# Designing a minibinder for a YtkA-like protein

Our target is a YtkA-like domain-containing protein from Bacteroidota.

Target sequence: MKKIFALTAIILMSFMAFTQNNEKLIPVFDDAGLVIKHQNDKAVVTFKVKASEAQLDACKTNAAKRANFSSLTVSETKDSEGFYTFTVSSTKHTSMDHDKQYFVKVLMSMGMETFMYKGVEYEAQKFPGIVK

Starting binder sequence: SDIALDILDIVFEVDPEDPNKVDTLLKNIDQLIEEEAKDNPLDRRFVERFRDFLKENSDYNAIVKFAFSLYVEYKKEEAAAAQ

Predicted structure:
């Protein structure tokens, strides 16, 4: 009974943590990350995501399905707070406004329907109005 | 596998300044129906709704906005169907 309760509690805490991470991926942007960088005819955005290994694998799989339009690079290790660094690179479009809208699509394609900036959670569709 | 993302890819592949952008979109959407959507009623309905929108709307920003609204709606219906 005691071992079963402890194992059950460990499983429940692991399940709750996995479910929270797996249910909602929230990219976190700082001021530097909210800048679309243009290099070599590519548009580049960098952000951090707290993700499990399973969620990371799903993001990579989804990105590979769309490799003709964009690429994803993820840091090999997470930081002390559990965040991986994501770098998304895509072909530069004809205008900055087009690039901004395109990155909304990229976020959504990875299951990232919101993002966090300065402690505020925004819908992904707000990205073009905030990014520089 | 995700027809709503396929629609978005088609939208972002076109040059917004191309005077023939709607014709190009319609050709790519008809191909998407034939190759991916025709045998899946949910997918076919969503792609055909997008095609119908293109027949009456040529403003690129409106097309992008509608494609995003279709994605949101599709994900809701996909989630409901998984129950």
């Amino acid at each position: 009974m005691k071992k079963i309760f402890a194992l059950t509690a460990i499983i429940l805490m692991s399940f709750m943590a996995f479910t929270q991470n797996n249910e909602k991926l929230i990219p976190v942007f700082d001021d530097a990350g909210l800048v679309i960088k243009h290099q070599n005819d590519k548009a580049v955005v960098t952000f951090k995501v707290k993700a499990s290994e399973a969620q990371l694998d799903a993001c990579k799989t989804n990105a590979a399905k769309r490799a003709n339009f964009s690429s994803l690079t993820v840091s090999e290790t997470k930081d002390s707070e559990g965040f991986y660094t994501f770098t998304v690179s895509s072909t530069k479009h004809t205008s900055m406004d087009h690039d901004k809208q395109y990155f909304v699509k990229v976020l959504m394609s990875m299951g990232m329907e919101t993002f966090m900036y300065k402690g505020v959670e925004y819908e992904a569709q707000k990205f073009p109005g905030i990014v520089k | 596998s995700d027809i709503a993302l396929d629609i978005l890819d088609i939208v972002f592949e076109v040059d917004p300044e191309d005077p023939n952008k709607v014709d190009t979109l319609l050709k790519n959407i008809d191909q998407l129906i034939e190759e991916e959507a025709k045998d899946n009623p949910l997918d076919r309905r969503f792609v055909e709704r997008f095609r119908d929108f293109l027949k009456e709307n040529s403003d690129y920003n409106a097309i992008v906005k509608f494609a995003f609204s279709l994605y949101v709606e599709y994900k809701k219906e996909e989630a409901a169907a998984a129950q």

Every structure and binding outcome we look at is a computed prediction, not a measurement.

## Design 1: F12→W

Let's begin in the binder's first helix, with the swap F12→W. The phenylalanine rests against H98, Q101, Y102 and K105, all on one helix of the target.

The design ranks far lower than the starting binder, which remains the best design so far. The model can no longer place it on the target with confidence. Tryptophan is aromatic too, but its double ring may be too large for the space phenylalanine fills.

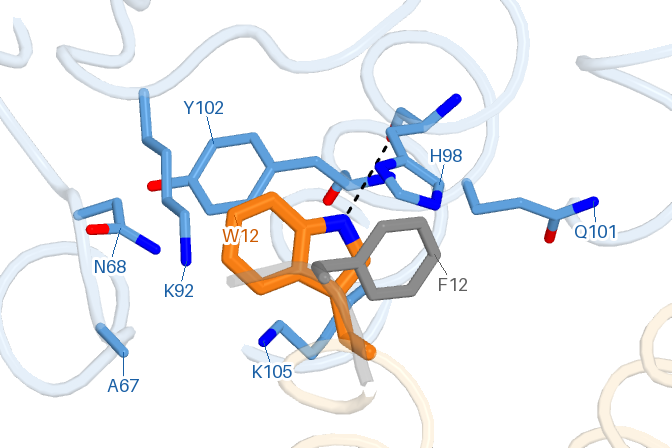
F12→W beside target H98, Q101, Y102 and K105, with the old side chain gray, the new one orange and target residues blue. Dashes in these pictures mark polar contacts in a single prediction; only those that persist from model to model count as bonds in the text.

## Design 2: F12→Y and F68→Y

Now we add a hydroxyl to two rings, with F12→Y and F68→Y. We have met F12. F68 sits in the binder's fourth helix and lies against target V104, K105 and M108.

This pair ranks far lower and is dropped. No reliable arrangement of the complex emerges. A hydroxyl buried without a hydrogen-bond partner is costly, which could matter at either position, but we can't tell which swap is responsible.

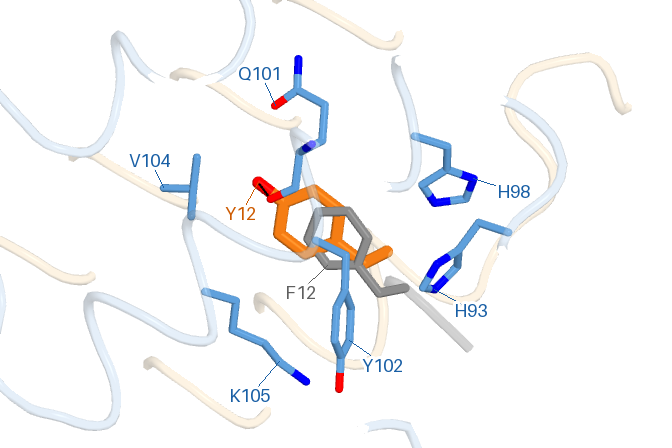
F12→Y, with target H98, Q101, Y102, V104 and K105 nearby.

## Design 3: F12→V and F68→M

Here the same two phenylalanines, which meet the target on either side of its K105, become nonaromatic: F12→V and F68→M.

Again the result ranks far lower, so we keep both rings. The binder's placement is uncertain. Valine is short and methionine flexible, so perhaps greasiness is not enough without a broad, flat face, though the two effects can't be separated.

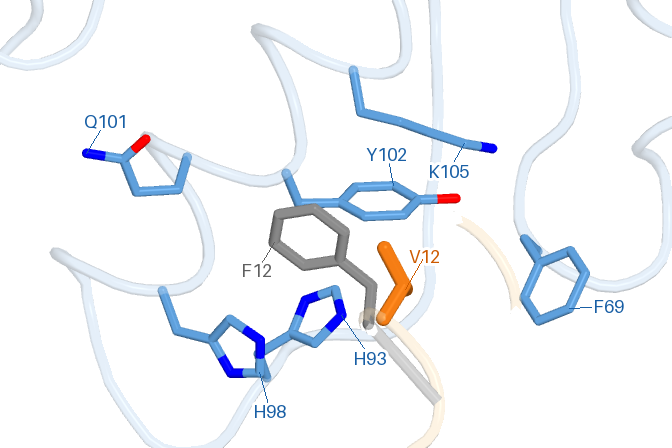
F12→V laid onto the earlier design's pose, near target H98, Q101, Y102 and K105.

## Design 4: S58→G

Next comes S58→G, in a binder loop where the serine makes no lasting contact with the target.

The ranking is essentially unchanged, and we stay with serine. Glycine doesn't engage the target either. Elsewhere, binder L5 loses touch with target R66, apparently at little cost. This loop seems to tolerate the extra flexibility.

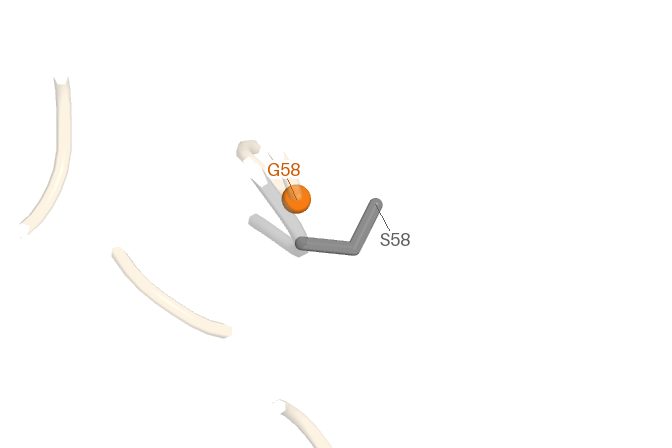
S58→G, with no target residue close enough to be drawn.

## Design 5: L5→V and L8→R

Back in the first helix, we have L5→V and L8→R. Binder L5 leans on target R66 and S109, while L8 lies against target K105.

Together they rank far lower, and both leucines stay. The model finds no convincing way to dock this design. Valine has less reach than leucine, and arginine would bring a positive charge up to the target's lysine. Either change could disturb the fit.

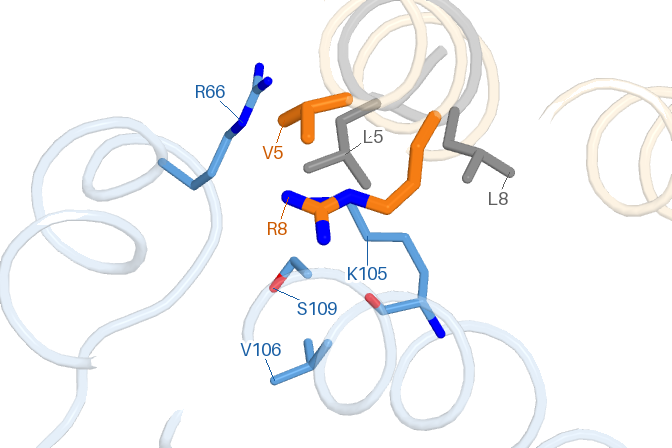
L5→V and L8→R laid onto the earlier design's pose, near target R66, K105 and S109.

## Design 6: D9→Y

One turn along from L5 is the swap D9→Y. The binder's aspartate forms salt bridges with target R66 and K105, and also nestles against R66 and F69.

With tyrosine, the design ranks far lower and is set aside. We get no trustworthy pose to inspect. The likely trouble is that a compact negative group between positive neighbors has become a bulky, neutral ring that can't make salt bridges.

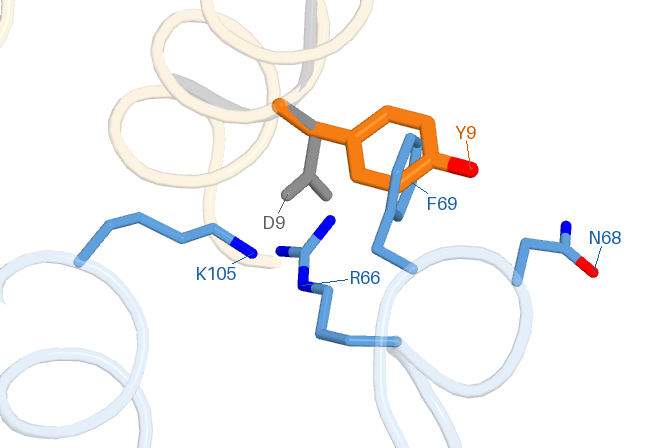
D9→Y laid onto the earlier design's pose, among target R66, N68, F69 and K105.

## Design 7: D30→Q

D30→Q also replaces an aspartate, this time in the binder's second helix, where it has no regular partner on the target.

This one ranks about level with the best design so far, and we don't adopt it. Glutamine stays clear of the target too. Compare it with D9: an acid's value seems to depend on what it faces.

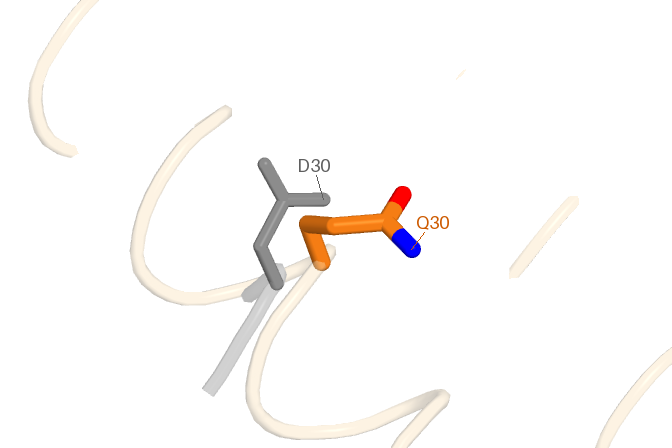
D30→Q, with no target residue within drawing range.

## Design 8: V47→A

In the binder's third helix, V47→A trims a side chain that has no sustained contact with the target.

The design ranks higher and becomes the best design so far, so A47 carries forward. Alanine doesn't engage the target either, and the contacts don't explain the gain. One possibility is that alanine, which suits helices better than valine does, steadies the binder's fold.

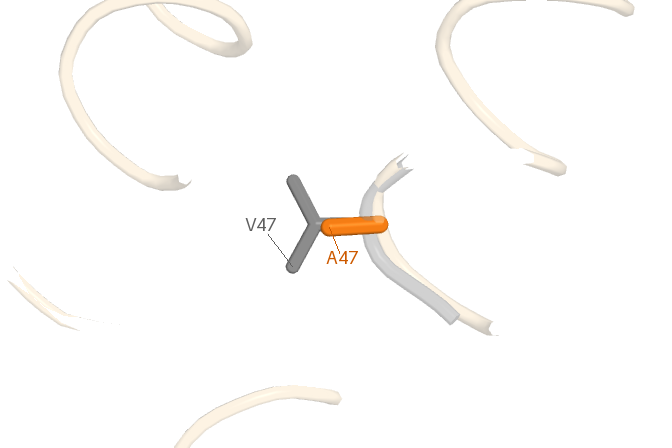
V47→A, with no target residue near enough to show.

## Design 9: E13→P

Now consider E13→P, late in the binder's first helix. In the starting complex, this glutamate rests against target F69.

Proline ranks far lower, and we keep the glutamate. The predicted docking becomes unreliable. Proline lacks the backbone hydrogen that a helix uses for hydrogen bonding, so it may distort the helix right beside F12. That could matter more than the glutamate's own contact.

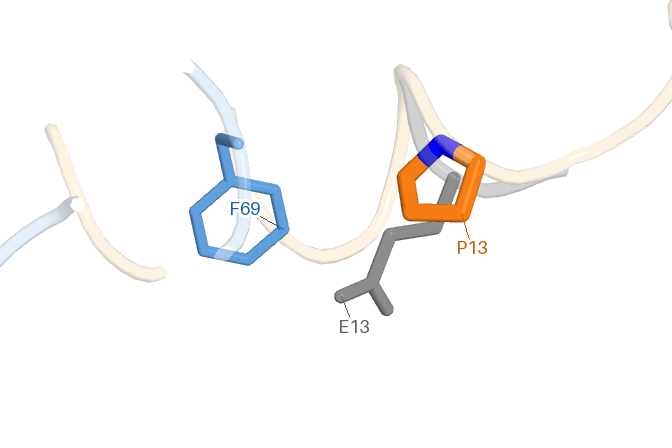
E13→P laid onto the earlier design's pose, beside target F69.

## Design 10: D15→P

D15→P puts proline in the loop just after that helix. The binder's aspartate here only grazes target T94.

The swap ranks lower and is not kept. Proline makes no lasting contact with the target, although binder D9 picks up packing against target R66. Losing so faint a contact hardly explains the result. Perhaps a second proline next to P16 constrains the loop awkwardly.

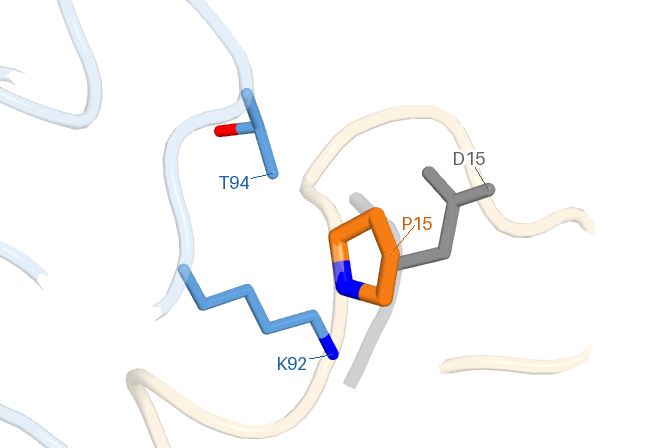
D15→P, near target K92 and T94.

## Design 11: L8→V and F68→W

Here one side chain shrinks and another grows: L8→V and F68→W. Both original residues touch target K105, and F68 also covers target V104 and M108.

The combination ranks far lower, so neither swap survives. The model can't settle on a dependable complex. Valine might leave a gap, or tryptophan might crowd the target's helix. As in the earlier swaps at these positions, we can't divide the blame.

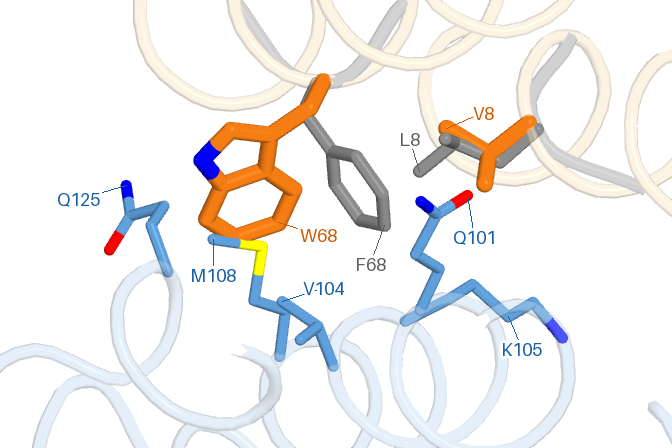
L8→V and F68→W laid onto the earlier design's pose, near target Q101, V104, K105, M108 and Q125.

## Design 12: P16→K

We return to the loop after the binder's first helix for P16→K. This proline sits against target H98.

Lysine ranks far lower, and proline stays. There is no well-defined pose for the new design. Proline probably both shapes the loop and offers the histidine a compact nonpolar surface, jobs that a long, charged, flexible side chain would do poorly.

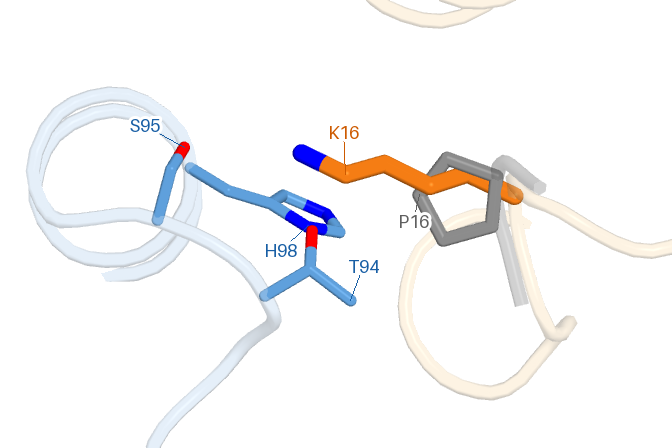
P16→K laid onto the earlier design's pose, near target T94, S95 and H98.

## Design 13: K65→Q

In the binder's fourth helix, K65→Q removes a positive charge. The lysine has no consistent contact with the target.

This design ranks higher, and Q65 joins A47 in the best design so far. The glutamine shows no firm contact in this model either, but binder F68 now also reaches target Q101 and Q125. Perhaps a shorter, neutral neighbor lets the helix settle more closely near the target's positive K105, though any such effect is indirect.

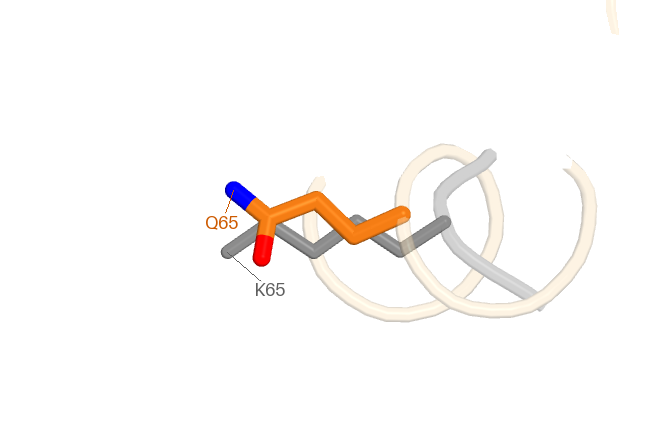
K65→Q, with no target residue close enough to appear.

## Design 14: K75→Y

Farther along that helix is K75→Y. The binder's lysine just brushes target E113, a loop residue.

The design ranks far lower, and we retain the lysine. Tyrosine finds no stable partner on the target. Binder F68 loses target Q125, and binder Y71 loses its packing against E113. Meanwhile, binder D2 gains a salt bridge with target R66, and binder D9 gains contact with target F69. The binder may be shifting toward its first helix, which suggests that a positive charge near E113 helps hold the fourth in place.

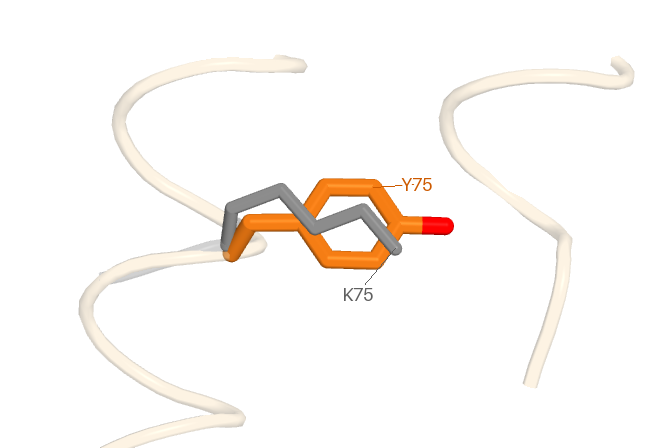
K75→Y with the old binder laid onto the new pose, and no target residue close enough to be drawn.

## Design 15: S69→N and Y71→K

Staying in the fourth helix, we take S69→N and Y71→K together. The serine has no persistent target contact. The tyrosine lies against target M108 and E113, hydrogen bonding to E113 and to the backbone of M108.

The pair ranks higher, and both swaps enter the best design so far. N69 lightly touches target Q125. K71 still lies along M108 but gives up the hydrogen bonds and the E113 contact. Binder K75 now presses against E113 and forms a salt bridge with it, while binder L5 reaches M108. Removing the ring may make room for these contacts, but we can't credit either swap alone.

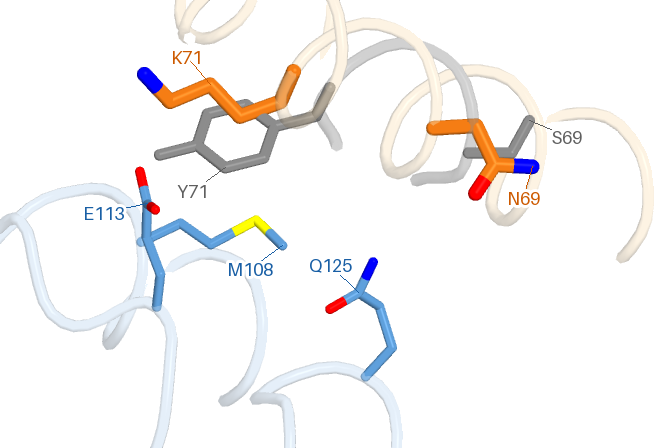
S69→N and Y71→K, with target M108, E113 and Q125.

## Design 16: V64→L and A81→L

Now two residues in the fourth helix grow, with V64→L and A81→L. The valine touches target Q101, while the alanine, near the binder's end, has no regular target contact.

This design ranks lower, so we leave both swaps behind. L64 still meets Q101 and L81 adds no contact, while binder L5 loses target M108. Extra bulk at position 64 might nudge the binder aside, but a contribution from L81 can't be excluded.

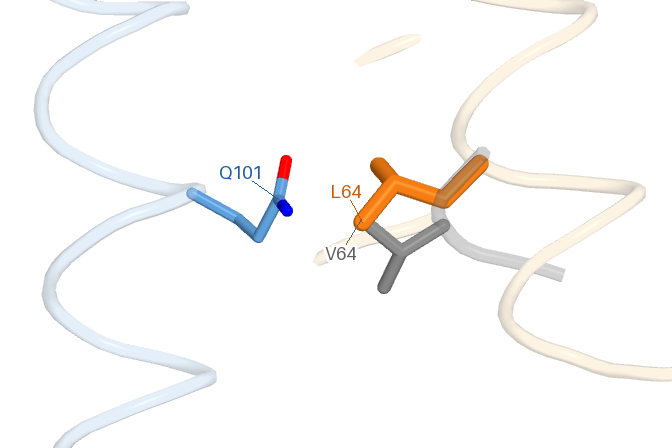
V64→L, beside target Q101.

## What this target wants from a binder

The best overall is design 15, which carries V47→A, K65→Q, S69→N and Y71→K. It ranks far higher than the starting binder, and its interface is predicted with confidence.

Final binder sequence: SDIALDILDIVFEVDPEDPNKVDTLLKNIDQLIEEEAKDNPLDRRFAERFRDFLKENSDYNAIVQFAFNLKVEYKKEEAAAAQ

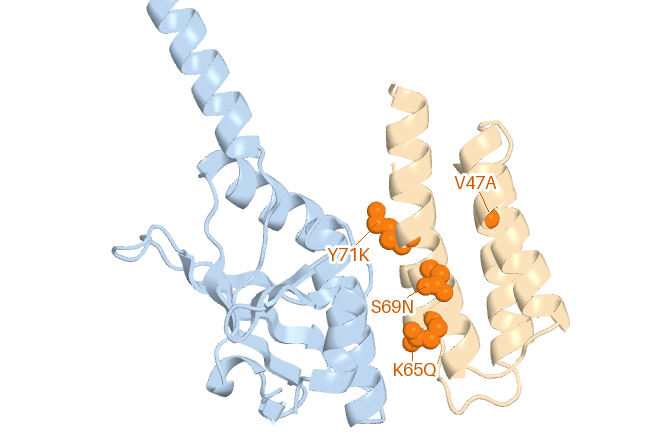
The final complex, with the target pale blue, the binder pale orange and side chains that differ from the start shown as orange spheres.

The predictions favor a binder whose first and fourth helices lie against the target's helix from H98 to S109. At the center, they favor phenylalanine at binder position 12, against target H98, Q101, Y102 and K105, and at 68, against target Q101, V104, K105, M108 and Q125. Binder leucines 5 and 8 extend this nonpolar face. The evidence is most direct for F12, since the other three were changed only in paired swaps.

Around that core, the models favor complementary charges. Binder D6 pairs with target R66, binder D9 with target R66 and K105, and binder K75 with target E113. Target H98 is met by the binder's P16 ring and by a hydrogen bond from its Y60. In the final model, binder V64 touches target Q101 and binder Q65 hydrogen bonds to it, while binder K71 rests on target M108.

The predictions argue against resizing the central rings, trading D9 or K75 for tyrosine, putting proline at 13 or 15, and replacing P16 with lysine. They favor preserving the core and adjusting its surroundings, with a neutral glutamine at 65, asparagine and lysine together at 69 and 71, and even an alanine at 47, away from the interface.